Mutating a helical minibinder against an anti-sigma factor antagonist

This site on the anti-sigma factor antagonist from a Leptospiraceae bacterium poses a problem of mixed chemistry. Exposed leucines, valines and a methionine lie among serines, backbone groups and charged side chains, so a binder has to cover nonpolar surface while compensating the polar groups it takes out of water.

Target sequence: MKIDRREENGILILKLTGRFTLEQVPIMTEIVDSAIEAGDRFIILNMLNITDISSSGLGKIMGISRSLELRNGRLALAEPSPVVEYVLDLARMLDVFPVYRSEEEAIKSFPPVRRH

Starting binder, 68 residues: MSIEDLTEEERQEAIYDLQQGLRSLREGQEFFEANAAGKDPERVERMLRAYEFAQDFVAEKHRKLIEA

Structure prediction before any mutation:
Amino acid sequence: MKIDRREENGILILKLTGRFTLEQVPIMTEIVDSAIEAGDRFIILNMLNITDISSSGLGKIMGISRSLELRNGRLALAEPSPVVEYVLDLARMLDVFPVYRSEEEAIKSFPPVRRH
Amino acid sequence: MSIEDLTEEERQEAIYDLQQGLRSLREGQEFFEANAAGKDPERVERMLRAYEFAQDFVAEKHRKLIEA
């Protein structure tokens, strides 16, 4: 899995490419934990190029959401494929974090963030 | 790829992934319960309910894969 990192308006955006499986969990953990330590509280996972998500991937996404929730932050997903969105819906994870059709809509869903 | 198209190695990898996913969800729920004091009760309930559904979903996938 390839991960492209960018920040916009106080929001960390991680664009994910490939399969989100057990082998990818340590990489996601390192990036997200470092970001949270640096003070990031609003994260978007852009799923446009994710072809598949496994049960370990679901567990990691829930773990990210939990970590942000405990810190008054929030996770959002952007641009999941119909297959990936269907899996998230079957796991009823859509009740915990919002999913948007575009990255722009996900960005607009967050309040203005002033990190000082 | 459907379950019927998996090699035995791929099937065992899928089983292991399901087990790790389930463990991650169980440990995550326990951690959240231990650290959610003082948080908005409605948001806490929503998170705990989501953990329960996700665990049920993954556990059912695990059971079906083992029994197939």

Every structure and outcome here is a computed prediction, and none has been tested at the bench.

The binder starts with two helices against the target. Helix 1 runs from target Leu22 and the Ser54 to Ser56 stretch toward target Arg66 and Leu70. After a loop, helix 2 comes back past target Met62 and Val96 to a patch around Leu58 and Leu90. Each mutant is made from the current lead, the best binder so far, and compared with it.

1. Gln20Glu + Lys39Arg has a negative predicted effect. In helix 1, Glu20 rests against target Leu22 as the glutamine does. In the loop, Arg39 keeps the lysine's packing and backbone hydrogen bond with target Leu70 and adds bonds to target Asn72 and the Glu69 backbone, while binder Tyr51 gains one to the target's Met62 backbone. These richer contacts do not explain the decline, and neither mutation can be blamed alone.

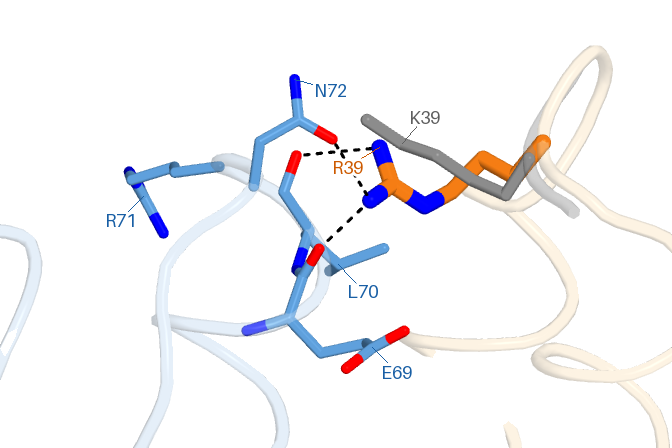
Lys39Arg beside target Glu69, Leu70, Arg71 and Asn72, with the old side chain gray, the new one orange and target residues blue. Dashes in these pictures mark polar contacts in a single prediction; only those that persist from model to model count as bonds in the text.

2. For Lys39Tyr, the predicted effect is negative. The tyrosine lies against target Glu69 and Leu70, but the hydrogen bond moves from the backbone of Leu70 to that of Glu69. A flexible, positively charged lysine may suit the carbonyls at the end of this target helix better than a rigid, neutral ring.

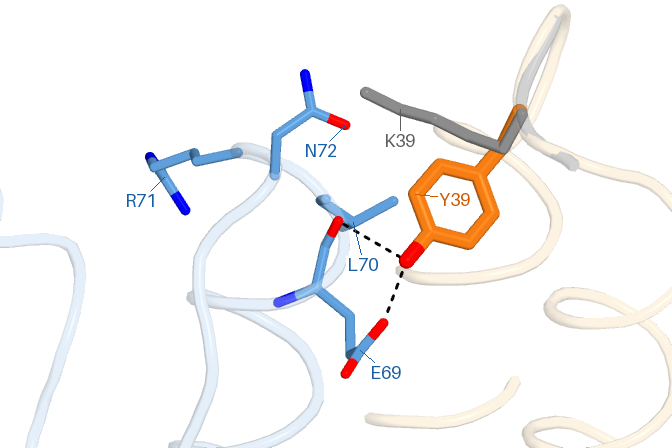
Lys39Tyr beside target Glu69, Leu70, Arg71 and Asn72.

3. Ser24Asp, in helix 1, has a strongly negative predicted effect. The serine only grazes target Gly59 and Lys60, and the aspartate just brushes target Val25. Nearby, binder Asp17 loses its hydrogen bond to the backbone of target Leu22. A larger, charged group with no partner plausibly disturbs how this part of the helix sits.

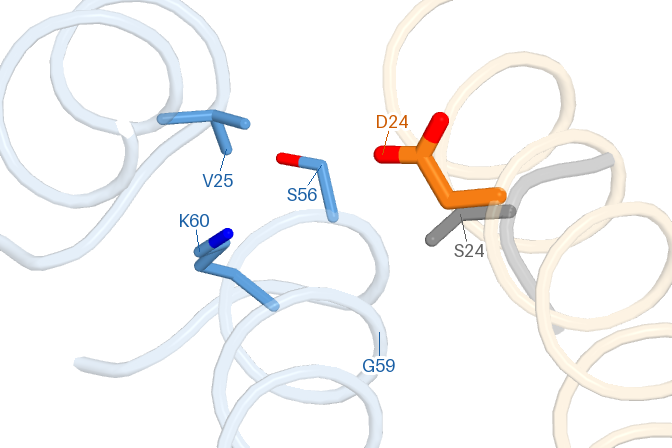
Ser24Asp with target Val25, Ser56, Gly59 and Lys60.

4. With Phe53Val + Phe57Asn, both in helix 2, the predicted effect is strongly negative. Val53 retains contact with target Arg92 and adds Ala91. Phe57 covers target Leu58, Val87, Leu90 and Ala91, whereas Asn57 offers only a hydrogen bond to the Leu90 backbone. Binder Asp17 also stops packing against target Ser56. Uncovering the nonpolar patch is a likely cost, though the two mutations are not separated.

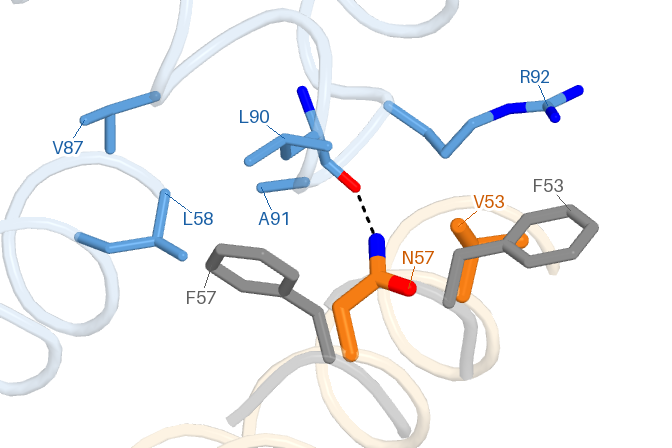
Phe53Val + Phe57Asn with target Leu58, Val87, Leu90, Ala91 and Arg92.

5. The predicted effect of Ala36Leu + Phe57Asn is strongly negative. This mutant cannot be placed reliably on the target, so its contacts are unknown. In the current lead, loop residue Ala36 hardly reaches target Leu70, while Phe57 fills the nonpolar patch. Asn57 now appears in two poor mutants, which casts suspicion on it without clearing Leu36.

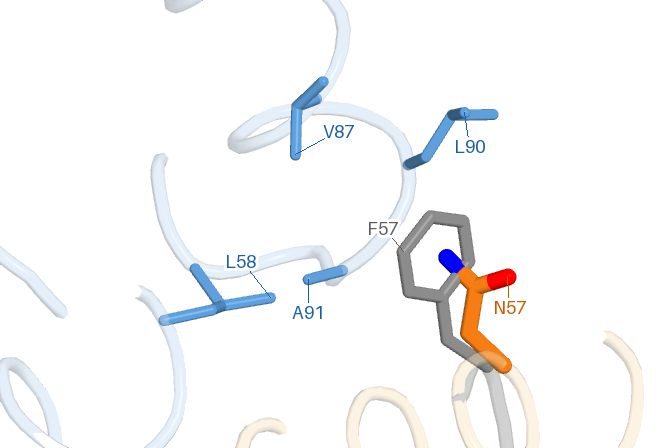
Phe57Asn with target Leu58, Val87, Leu90 and Ala91.

6. Tyr51Ser, in helix 2, gives a negative predicted effect. The ring's packing against target Met62 and Arg66 is exchanged for a hydrogen bond to Arg66. On helix 1, Phe31 loses contact with target Arg66 and Phe32 picks up target Glu69. The new bond apparently does not make up for the surface that the ring covers.

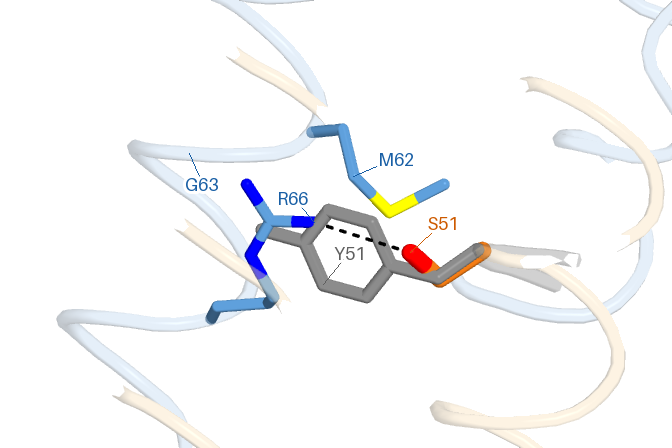
Tyr51Ser with target Met62, Gly63 and Arg66.

7. Leu18Phe is essentially neutral in its predicted effect and is not carried forward. Either side chain leans from helix 1 onto target Ser55. A small polar neighbor probably offers the larger ring little extra to bury.

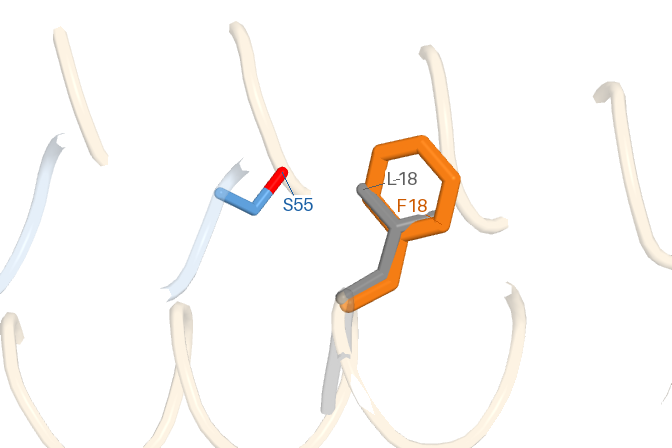
Leu18Phe next to target Ser55.

8. For Ala50Pro, the predicted effect is sharply negative. The alanine sits within helix 2 against target Val96, and the mutant has no dependable bound position. Proline lacks the amide hydrogen that a helix needs, so it probably distorts the segment carrying binder Met47, Tyr51 and Phe57.

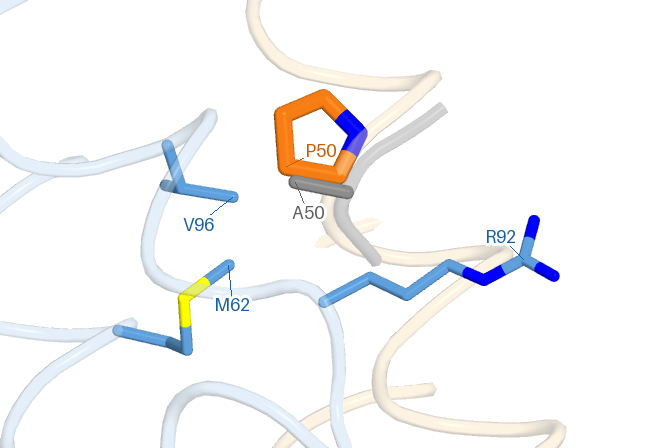
Ala50Pro with target Met62, Arg92 and Val96.

9. Asp17Trp + Phe31Tyr, both in helix 1, has a strongly negative predicted effect, with no trustworthy model of the complex. In the current lead, Asp17 hydrogen-bonds to the backbones of target Leu22, Ser55 and Ser56 and to the Ser54 and Ser56 hydroxyls. Binder Phe31 lies over target Arg66 and Leu70. A bulky indole could hardly reproduce the aspartate's network, although a contribution from Tyr31 cannot be excluded.

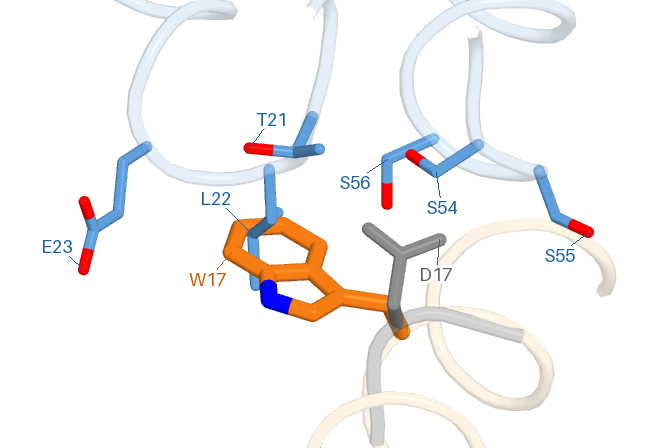
Asp17Trp, laid onto the current lead's pose, with target Thr21, Leu22, Glu23, Ser54, Ser55 and Ser56.

10. With Lys39Glu + Phe57Leu, the predicted effect is strongly negative, and the binder's placement becomes uncertain. Glutamate cannot donate the hydrogen bond that Lys39 gives to the backbone of target Leu70. Leucine stays nonpolar but has less surface than Phe57 to spread over target Leu58, Val87, Leu90 and Ala91. Either change, or both, could be responsible.

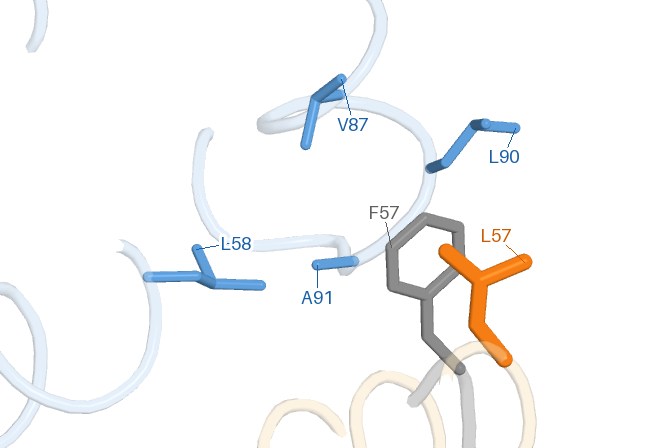
Phe57Leu with target Leu58, Val87, Leu90 and Ala91.

11. Lys39His + Met47Lys produces a large negative predicted effect and no convincing docked arrangement. Met47, in helix 2, nestles among target Ser65, Arg66, Glu69 and Val96, where a lysine might partly bury its charge beside the arginine. In the loop, histidine may be too short to preserve the bond to target Leu70. The costs cannot be apportioned.

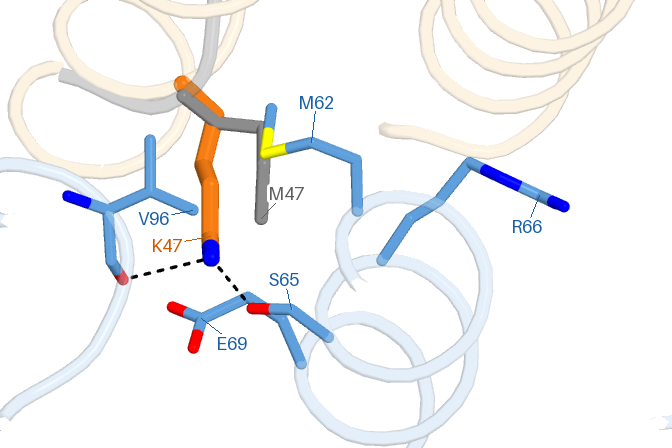
Met47Lys with target Met62, Ser65, Arg66, Glu69 and Val96.

12. The predicted effect of Asn35Glu is about neutral, so the starting design remains the current lead. Both side chains touch target Leu70 from the end of helix 1. The added charge finds no target partner and presumably stays in water.

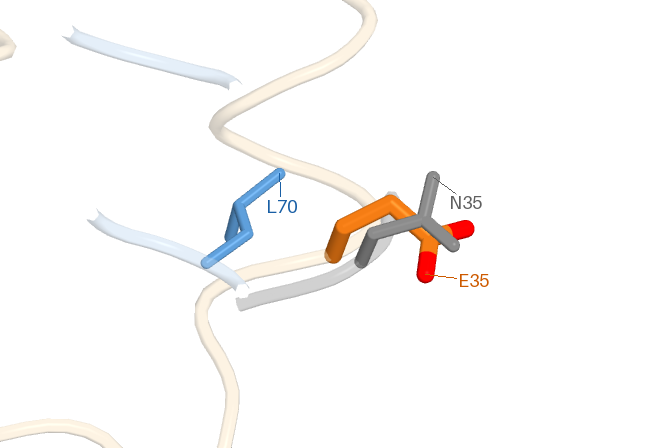
Asn35Glu next to target Leu70.

13. Asp17Asn has a strongly negative predicted effect. The shape hardly changes, yet the binder can no longer be positioned with confidence. Aspartate accepts hydrogen bonds through both oxygens, and its charge suits the backbone amides of target Ser55 and Ser56 at the start of a helix. Asparagine removes the charge and replaces an acceptor with a donor, so this single mutation suggests that the carboxylate itself matters.

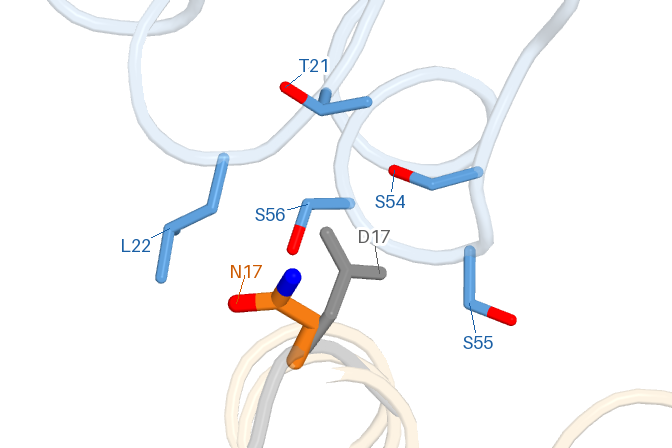
Asp17Asn, laid onto the current lead's pose, with target Thr21, Leu22, Ser54, Ser55 and Ser56.

14. For Asp17Tyr + Ser24Ala, the predicted effect is again strongly negative, and no reliable complex emerges. Tyrosine puts a large ring where the carboxylate engages target Leu22 and the serines, while alanine removes a hydroxyl that only skims target Gly59 and Lys60. Given Asp17Asn, losing the aspartate is probably enough to account for this, but Ser24Ala is not tested alone.

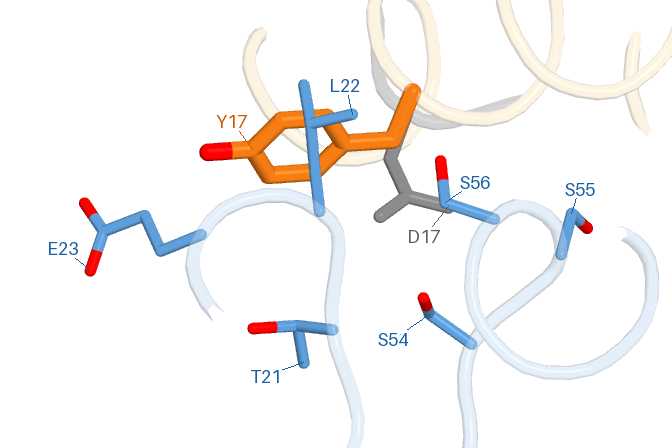
Asp17Tyr, laid onto the current lead's pose, with target Thr21, Leu22, Glu23, Ser54, Ser55 and Ser56.

15. Met47Tyr has a positive predicted effect, and this mutant becomes the current lead. The tyrosine keeps the methionine's contacts with target Ser65, Arg66, Glu69 and Val96, extends to target Met62, and hydrogen-bonds to both the side chain and backbone of Ser65. Binder Arg43 also gains a bond to the backbone of target Val96. A ring tipped with a hydroxyl seems well matched to this partly nonpolar, partly polar surface.

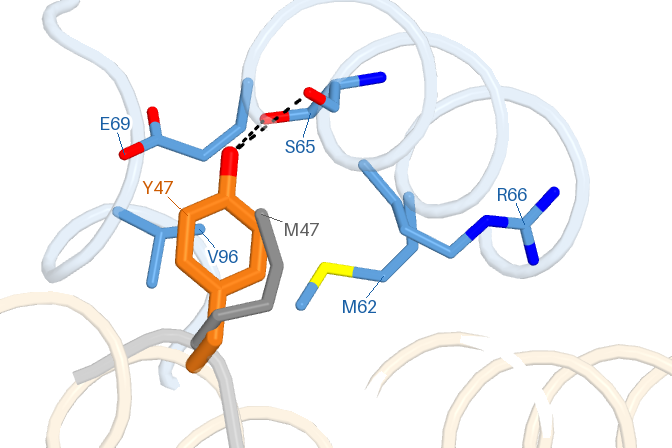
Met47Tyr with target Met62, Ser65, Arg66, Glu69 and Val96.

16. With Arg43Glu + Ala54Pro, both in helix 2, the predicted effect is strongly negative, leaving the binding geometry unresolved. Arg43 forms a salt bridge with target Glu69 and bonds to the target's Val96 backbone, whereas a glutamate would face a like charge. Ala54 has only a glancing contact with target Ala91, but proline there could kink the helix. Both explanations are plausible, and this pair cannot distinguish them.

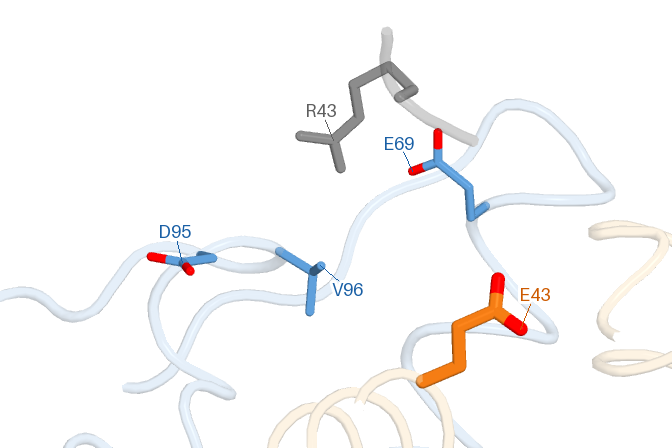
Arg43Glu, laid onto the current lead's pose, with target Glu69, Asp95 and Val96.

17. Lys39Ala gives a negative predicted effect. In the current lead, the lysine lies along target Leu70 and hydrogen-bonds to its backbone and to target Asn72. Alanine makes no lasting contact with the target. Together with Lys39Tyr, this suggests that lysine's reach and terminal amine help hold the loop against the target.

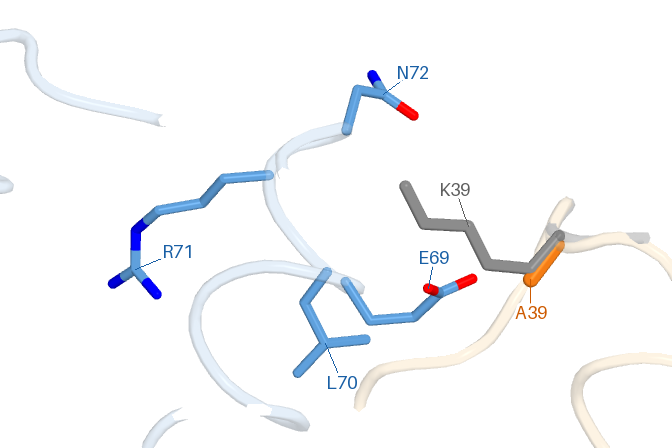
Lys39Ala beside target Glu69, Leu70, Arg71 and Asn72.

18. For Gly28Asp + Phe57Tyr, the predicted effect is positive, and both mutations join Tyr47 in the current lead. In helix 1, Gly28 scarcely meets target Arg66, while Asp28 packs against it and forms a salt bridge. Tyr57 still covers target Leu58, Val87 and Leu90, though no longer Ala91. Elsewhere, binder Tyr47 gains a hydrogen bond to target Glu69, binder Arg43 and Ala50 settle against target Val96 and Met62 respectively, and binder Asn35 leaves target Leu70. The salt bridge is an attractive explanation, as is removing a glycine from a helix, but neither mutation is isolated.

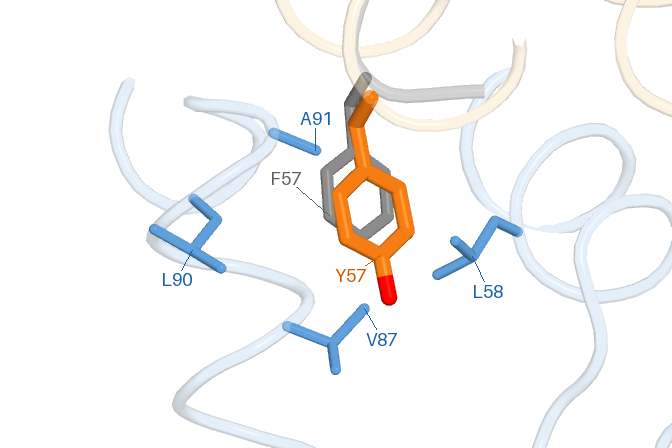
Phe57Tyr with target Leu58, Val87, Leu90 and Ala91.

19. The predicted effect of Asp17Ile is strongly negative, with no credible placement of the binder, and the current lead stands. An isoleucine side chain cannot hydrogen-bond to target Leu22 or the serines and would probably shield their polar groups from water without satisfying them. This agrees with every other replacement of Asp17.

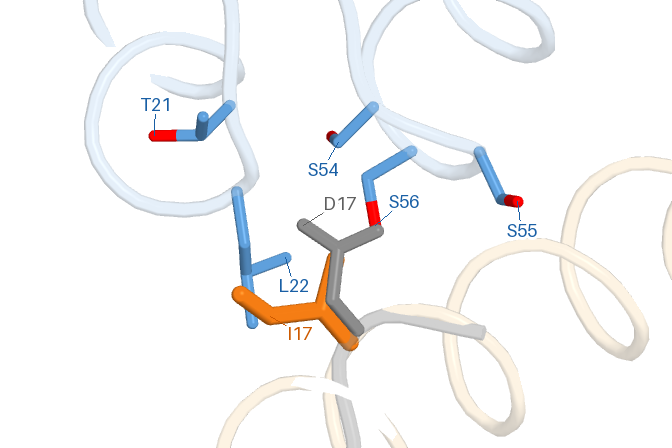
Asp17Ile, laid onto the current lead's pose, with target Thr21, Leu22, Ser54, Ser55 and Ser56.

The best design overall is Gly28Asp + Met47Tyr + Phe57Tyr. Relative to the start, the predicted effect is positive, and the interface is modelled with confidence.

Final sequence: MSIEDLTEEERQEAIYDLQQGLRSLREDQEFFEANAAGKDPERVERYLRAYEFAQDYVAEKHRKLIEA

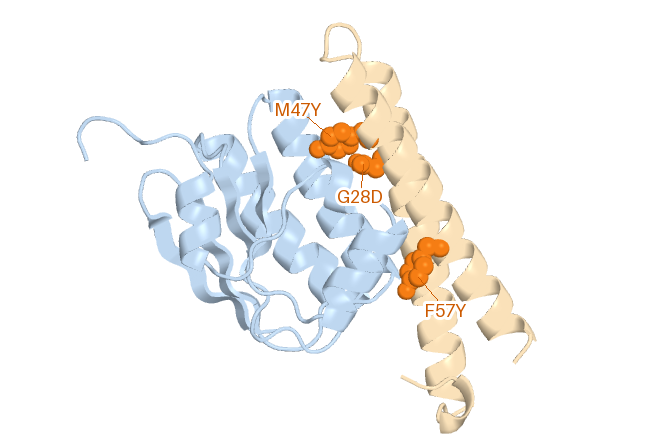
The whole final complex, with the target pale blue, the binder pale orange and the side chains that differ from the start as orange spheres.

The predictions favor a binder that combines a precise polar anchor with aromatic packing. The anchor is an aspartate at binder position 17, facing target Ser54 to Ser56 and the Leu22 backbone, where even asparagine is no substitute. On helix 2, they favor tyrosine at 47 to pack and hydrogen-bond around target Ser65, the only gain traced to a single mutation. They also favor keeping the ring at 51 over target Met62 and, on evidence from paired mutations only, an aromatic ring at 57 over target Leu58, Val87 and Leu90.

Around this core, the favored design offers complementary partners: lysine at 39 for the backbone of target Leu70, arginine at 43 for target Glu69, and aspartate at 28 for target Arg66, although the latter two are never varied alone. Binder positions 18 and 35 each tolerate the one change tried. The predictions argue against replacing Asp17, placing aspartate at 24, trimming 39 or 51 to a small side chain, and putting proline in helix 2. Less certainly, they also argue against a small polar residue at 57.